Biochemist: The target is the ryanodine receptor Ryr domain-containing protein from Ectothiorhodospira shaposhnikovii.

Target sequence: MLDILGIARVAHETNRAYCRSLGDASQPSWRDTPGWQVDSAAKGVLAIRDGSVTKPEQSHENWLKEKEETGWKYGPEKDPDKKLHPCMVPFSKLPKEQQMKDHLFFAVVTTLLQKV

Starting minibinder: SENLTEADKAFARLVKIAKKLVKKYVTKVLPTGDVDLILKVLRKIAKAIGKAARLDLDDEEVIEAFEEELSQ

In silico complex, binder last:
Amino acid sequence: MLDILGIARVAHETNRAYCRSLGDASQPSWRDTPGWQVDSAAKGVLAIRDGSVTKPEQSHENWLKEKEETGWKYGPEKDPDKKLHPCMVPFSKLPKEQQMKDHLFFAVVTTLLQKV
Amino acid sequence: SENLTEADKAFARLVKIAKKLVKKYVTKVLPTGDVDLILKVLRKIAKAIGKAARLDLDDEEVIEAFEEELSQ
């Protein structure tokens, strides 16, 4: 049975493979993933396990709330120095390919949380 | 149904297929406890779903893309 970090690793690598298939190689491998992103993925897994997230949209809403609380704002290009992110929009306004990332994360995590 | 809903219907079908593939094939290999096998299956699913999103594949074509990945 995978622990929370193991589930987060698998979900991360699945989304990374999906992004790469669309030509987006920007996500590092799990080994090279910065600690804040590891923590964010782990919190996402915990929220699904604990039942506070029951739909993929809610994972995005939680991510959005956390970004807003730490000073991030919408910008058309990601700029960590200015805390700008293009995905700081409501879930329904995300491009479909971005919405798919949340659907894949939720599907992977819920499947791995099953008892074997 | 309106033209805008046709694109939404196509996306909803792709989401449904992605969820079915993940549940079916990861559940099949989950009892092995082999994390590398789980990742291998999931990478193949992710590649098929990414291809479907780029090329507007229908349900049968998505399944065929995934089955081709499995044969590799």

Structural biologist: All structures and outcomes here are computational predictions about the interface, not measurements.

Biochemist: The first mutant is D36S+I38V, in binder helix 2. Asp36 grazes target Arg9, and Ile38 brushes target Val10 and Leu112. Which is predicted to bind more tightly, mutant or starting template?

Structural biologist: The template. Ser36 has no steady partner, Val38 keeps only light contacts, and binder Thr27 loses its hydrogen bond to target Gln114. Shortening both side chains may loosen this end of the interface.

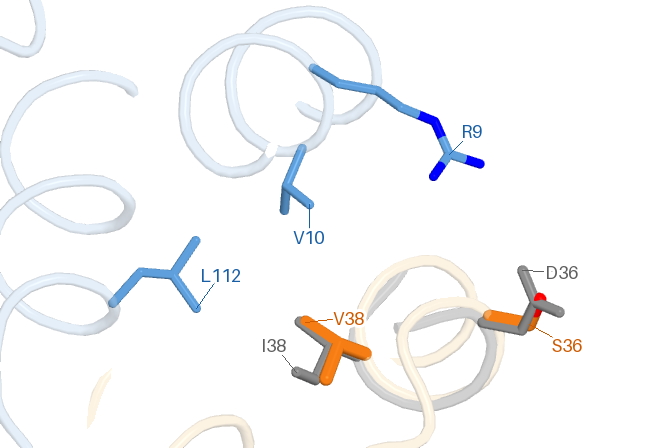
I38V and D36S near target Arg9, Val10 and Leu112, with old side chains gray, new ones orange and target residues blue. Throughout, dashed lines are the polar contacts of just the one model drawn; the text counts only contacts that most of the models share.

Biochemist: In T27V+I38G+R43E, Ile38 changes along with Thr27, the helix 1 partner of target Gln114, and Arg43, which salt-bridges target Glu13 from helix 2. Would predicted binding be worse or better?

Structural biologist: Far worse. Val27 cannot make the hydrogen bond, Gly38 loses contact, and Glu43 puts like charge beside target Glu13. Any of these could contribute.

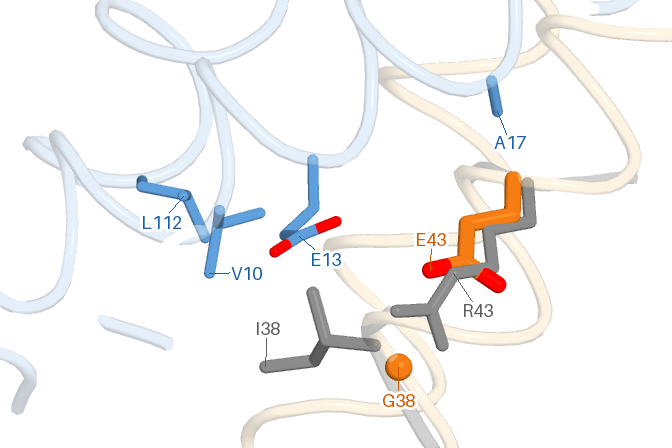
R43E and I38G with target Val10, Glu13, Ala17 and Leu112.

Biochemist: Is T27S alone, at that partner of target Gln114, expected to enhance or reduce affinity?

Structural biologist: It's expected to reduce it. Ser27 keeps a hydroxyl but loses the bond, merely grazing target Thr111. Threonine's methyl group may help aim the hydroxyl.

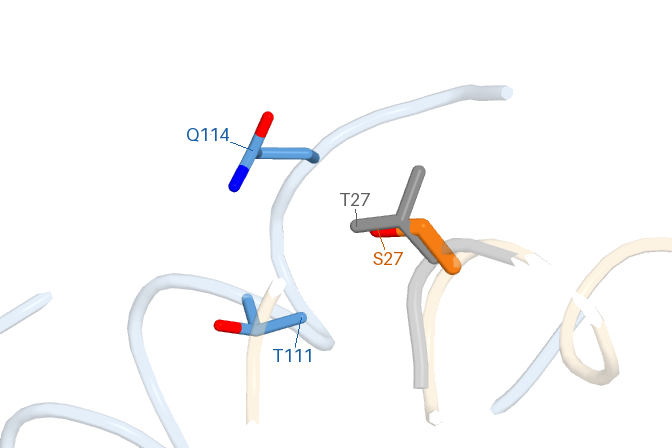
T27S beside target Thr111 and Gln114.

Biochemist: Binder Leu30, late in helix 1, rests against target Leu112 and Val116. Does L30A strengthen or weaken the modelled complex?

Structural biologist: It weakens it. Ala30 hardly reaches target Leu112, and binder Thr27's hydrogen bond goes. Alanine is probably too short to cover this hydrophobic patch.

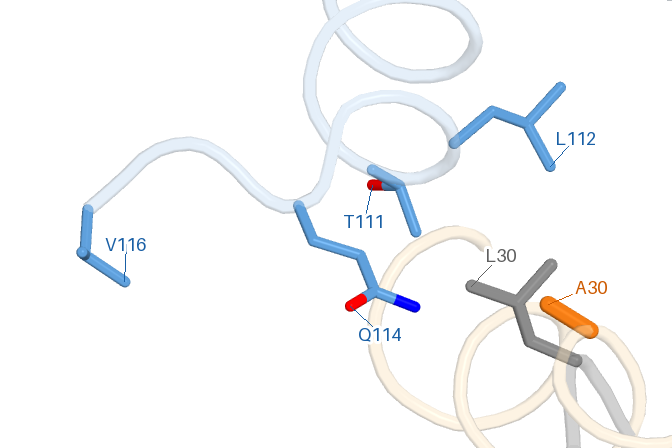
L30A with target Thr111, Leu112, Gln114 and Val116.

Biochemist: Lys19 in helix 1 skims target Ala107, while Ala46 in helix 2 meets target Ala17 and Tyr18. Would K19E+A46V improve predicted binding?

Structural biologist: Probably, yes, and it becomes the template. Val46 additionally reaches target Leu104, while Glu19 stays peripheral. Fuller hydrophobic packing may outweigh the loss of binder Arg43's salt bridge, though neither mutation is seen alone.

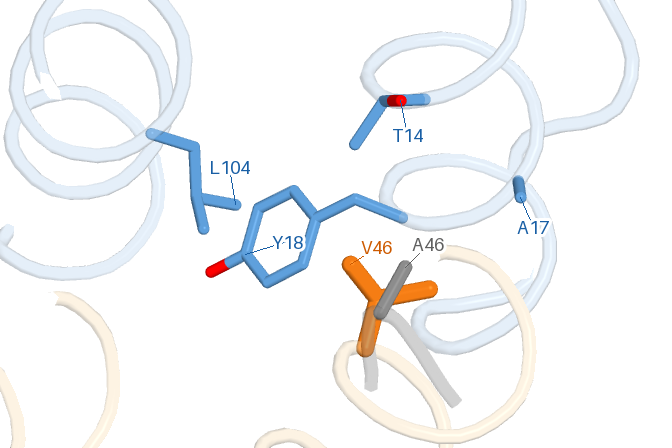
A46V among target Thr14, Ala17, Tyr18 and Leu104.

Biochemist: L30K replaces the leucine against target Leu112 and Val116. Compared with the new template, which has the tighter predicted binding?

Structural biologist: Neither; they look equivalent, so Leu30 stays. Lys30 lies along target Leu112 and hydrogen-bonds to the backbone of target Thr111 and Gln114, perhaps offsetting the lost Val116 contact and binder Thr27's lost bond.

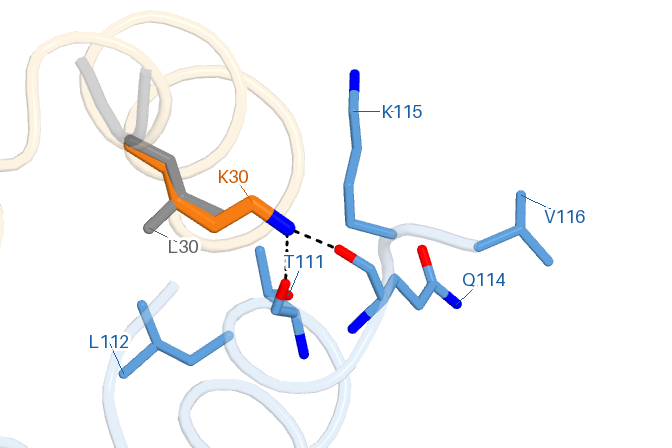
L30K with target Thr111, Leu112, Gln114 and Val116.

Biochemist: Ala18, midway along binder helix 1, only just reaches target Met100 and Leu104. Would A18M make predicted binding worse or better?

Structural biologist: Better, and it joins the template. Met18 nestles against target Met100, His103, Leu104 and Ala107. Its flexible, nonpolar chain apparently fills space that alanine leaves empty.

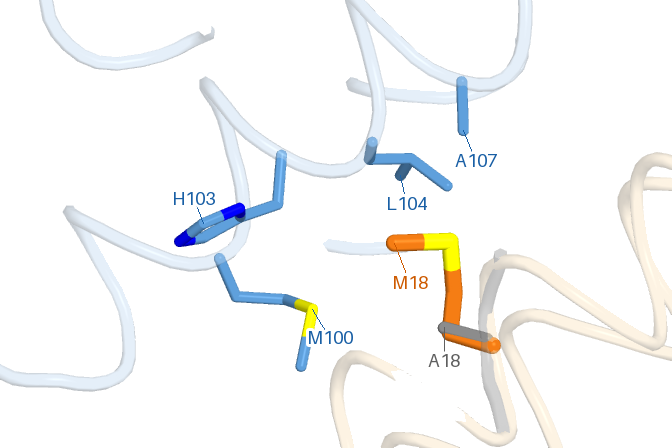
A18M among target Met100, His103, Leu104 and Ala107.

Biochemist: Phe11 in helix 1 lies against target Lys96, Gln99, Met100 and His103, and Leu39 in helix 2 against target Val10 and Glu13. Is F11L+L39W expected to raise or lower affinity?

Structural biologist: To lower it greatly, with no reliable binding arrangement predicted. Leucine may cover too little, or tryptophan may crowd its site, but there are no trustworthy contacts to judge by.

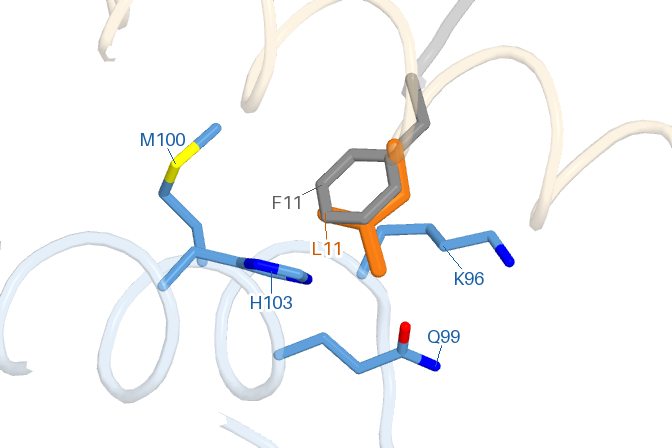
F11L, overlaid on the template's pose, with target Lys96, Gln99, Met100 and His103.

Biochemist: Now E19R+V22D+L42P. Binder Glu19 brushes target His103 and Ala107, Val22 meets target Ala107 and Val108, and Leu42 meets target Thr14 and Val108. Is the modelled complex stronger or weaker?

Structural biologist: Much weaker, and the binder's placement is uncertain. Aspartate would bury a charge against nonpolar surface and proline could disrupt helix 2, so Arg19 may be incidental.

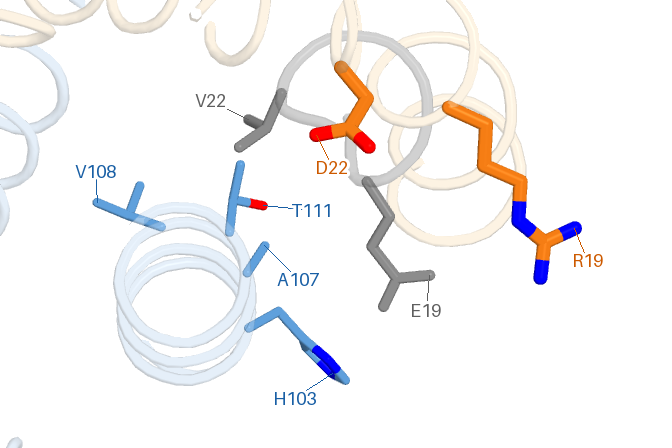
V22D and E19R, overlaid on the template's pose, near target His103, Ala107 and Val108.

Biochemist: In helix 2, Ile38 now leans on target Leu112, Leu39 on target Val10 and Glu13, and Leu42 on target Thr14 and Val108. Would I38P+L39K+L42N help predicted binding?

Structural biologist: Probably not; it looks far worse, with no dependable docking. Trading this hydrophobic stretch for proline and polar side chains plausibly damages both helix and packing.

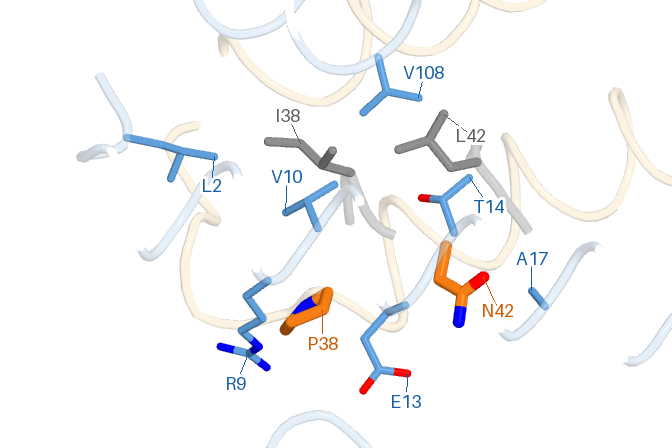
L42N and I38P, overlaid on the template's pose, near target Val10, Thr14 and Val108.

Biochemist: Val15 in helix 1 sits against target Met100 and His103. Which should bind more tightly in the prediction, V15M or the template?

Structural biologist: The template, by a wide margin. Met15 keeps those partners, but binder Phe11 loses target His103 and binder Met18 loses target Ala107. The longer chain seems to displace its neighbors.

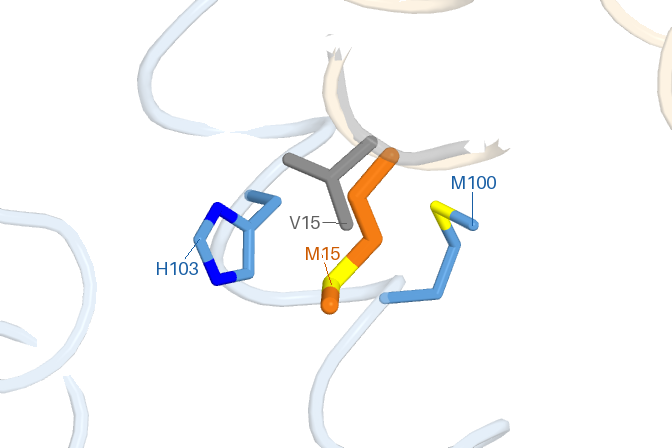
V15M against target Met100 and His103.

Biochemist: Binder Met18 spans target Met100, His103, Leu104 and Ala107, and Arg54 in helix 2 hydrogen-bonds to target Ser21's backbone. Would M18E+R54K worsen or improve predicted binding?

Structural biologist: Worsen it greatly. Lys54 preserves the bond, whereas Glu18 retains only target Leu104. A carboxylate in that largely nonpolar site is the likelier cause.

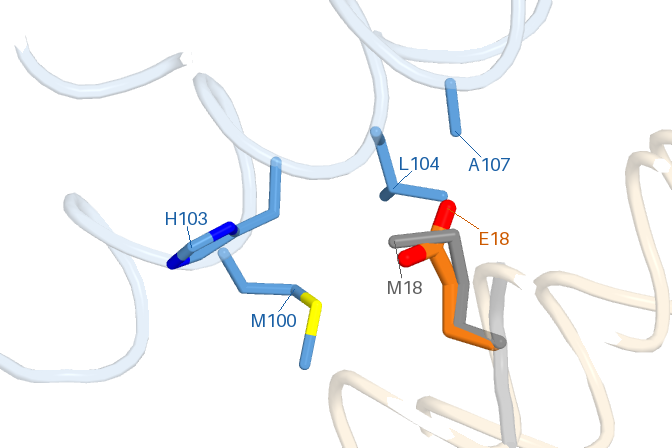
M18E with target Met100, His103, Leu104 and Ala107.

Biochemist: Binder Leu30 and Ile38 both touch target Leu112, and Leu30 also reaches target Val116. Is L30V+I38V expected to enhance or reduce affinity?

Structural biologist: To reduce it sharply. Both valines merely skim target Leu112, and binder Thr27's bond disappears. Hydrophobicity without enough reach seems insufficient here.

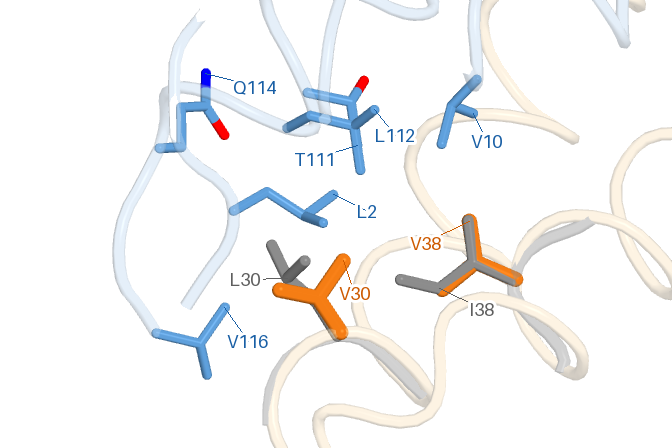
L30V and I38V near target Val10, Leu112 and Val116.

Biochemist: F11Y+M18Y+V46I changes binder Phe11 and Met18, which share target Met100 and His103, and Val46, which meets target Ala17, Tyr18 and Leu104. Does the predicted complex strengthen or weaken?

Structural biologist: It weakens greatly. Tyr11 adds a hydrogen bond to target Met100's backbone and Ile46 reaches target Thr14, but the binder's Tyr18 misses target Met100 and His103. Binder Leu14 and Thr27 lose contacts too, suggesting the combined bulk shifts helix 1.

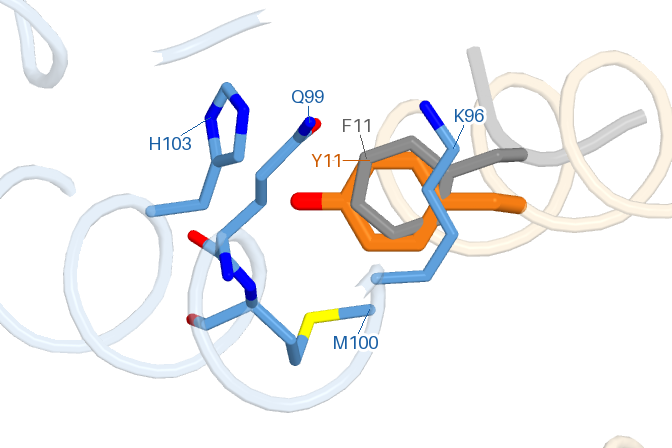
F11Y with target Lys96, Gln99, Met100 and His103.

Biochemist: Would V15F, at the valine facing target Met100 and His103, improve predicted binding?

Structural biologist: Probably not; it looks far worse. Phe15 adds target Gln99, but binder Phe11 loses target Gln99, Met100 and His103. As with methionine, the larger residue appears to compete with Phe11.

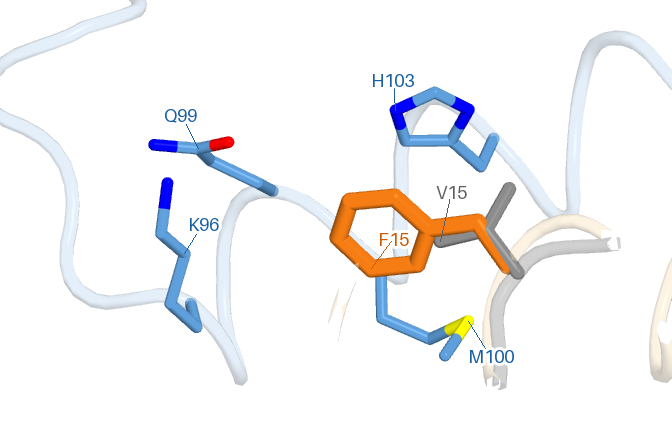
V15F with target Lys96, Gln99, Met100 and His103.

Biochemist: Next is A10K+K23F+A53M. Ala10 in helix 1 and Ala53 in helix 2 have no steady target partners, and Lys23 grazes target Thr111. Is mutant or template predicted to bind more tightly?

Structural biologist: The mutant, so all three mutations carry forward. Met53 settles against target Tyr18, Lys96, Glu97 and Met100, while Lys10 makes no steady contact and Phe23 only light ones. Met53's added packing is a plausible reason, though it isn't isolated.

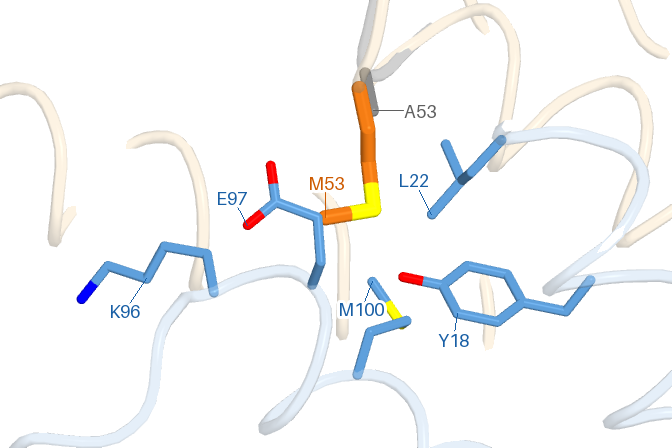
A53M with target Tyr18, Lys96, Glu97 and Met100.

Biochemist: Binder Phe23 brushes target Thr111 and Gln114, Leu39 meets target Val10 and Glu13, and Gly50 skims target Ser21 and Leu22. Would F23M+L39M+G50Y make predicted binding worse or better?

Structural biologist: Worse. The methionines keep their predecessors' partners and Tyr50 presses against target Ser21 and Leu22, but binder Val15 and Met18 lose target Met100, and Thr27's bond goes. The added ring may tilt the binder.

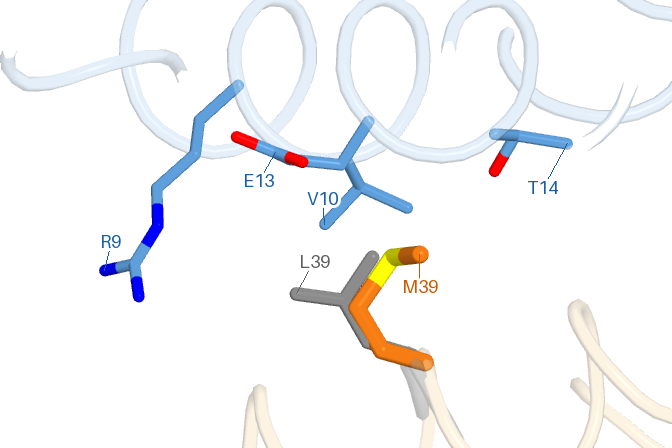
L39M with target Arg9, Val10, Glu13 and Thr14.

Biochemist: M18V+F23N+R43D changes binder Met18, in the site around target Met100 and Leu104, plus Phe23 and Arg43, which now only graze target Thr111 and Gln114, and Glu13 and Ala17, respectively. Should predicted affinity rise or fall?

Structural biologist: Neither, so the template stands. Val18 keeps only target Met100, Asn23 and Asp43 remain marginal, and binder Ile49 regains target Tyr18. The contacts don't readily explain the tie, but Met18 seems replaceable in this combination.

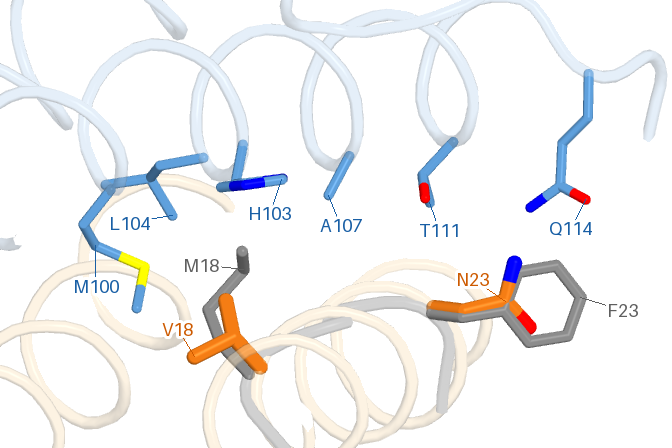
M18V and F23N near target Met100, Leu104, Thr111 and Gln114.

Biochemist: Binder Val15 touches target Met100 and His103, and Met53 touches target Tyr18, Lys96, Glu97 and Met100. Does V15F+M53Y strengthen or weaken the modelled complex?

Structural biologist: It weakens it greatly. Phe15 again costs binder Phe11 contacts, and Tyr53 meets only target Leu22 and Glu97. V15F alone is very damaging in the earlier template, so Tyr53's share is unclear.

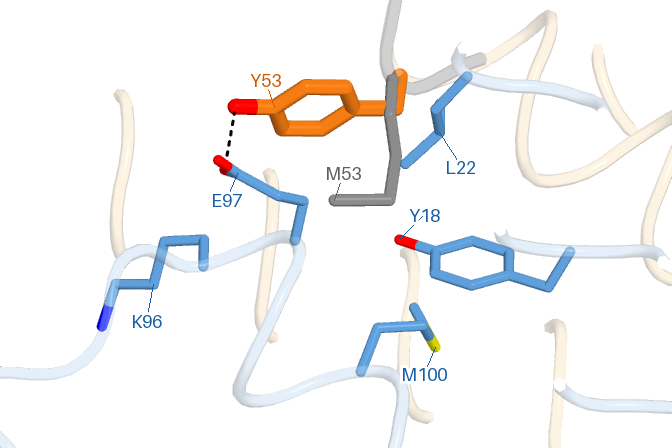
M53Y with target Tyr18, Leu22, Lys96, Glu97 and Met100.

Biochemist: Which design comes out best overall?

Structural biologist: The one carrying A10K+A18M+K19E+K23F+A46V+A53M. It has a confidently modelled interface and is predicted to bind far better than the start.

Final sequence: SENLTEADKKFARLVKIMEKLVFKYVTKVLPTGDVDLILKVLRKIVKAIGKAMRLDLDDEEVIEAFEEELSQ

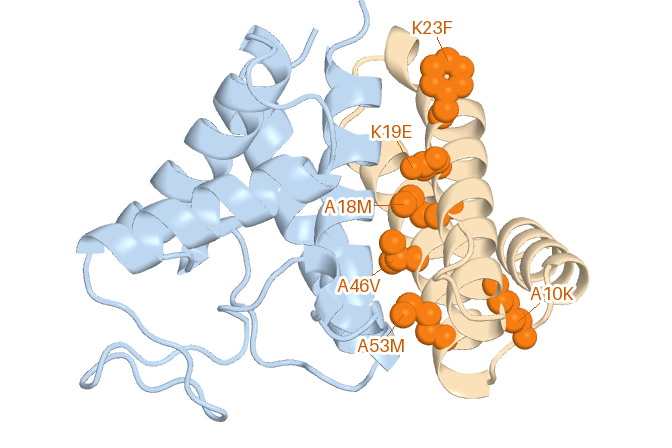
The final complex, with target pale blue, binder pale orange and side chains that differ from the start as orange spheres.

Biochemist: What does this target want from a binder?

Structural biologist: The predictions favor a fitted, mostly hydrophobic face across two helices. Around target Met100, His103 and Leu104, that means aromatic Phe11, Leu14, a small Val15 and a nonpolar residue at 18, where methionine beats alanine. Binder Val22 and Leu42 cover target Val108, Leu39 covers target Val10, and Val46 and Met53 flank target Tyr18. Near target Leu112, reach seems to matter: isoleucine at 38, and leucine or lysine at 30.

At the edges, the best design has Asp8 pairing with target Lys96, Thr27 bonding to target Gln114, and Arg54 bonding to target Ser21's backbone. The predictions disfavor enlarging Val15, shortening Leu30 or swapping Thr27 for serine. From combined mutations, they also warn against charges at 18 or 22 and prolines in helix 2. New contacts appear most useful when they leave their neighbors' packing in place.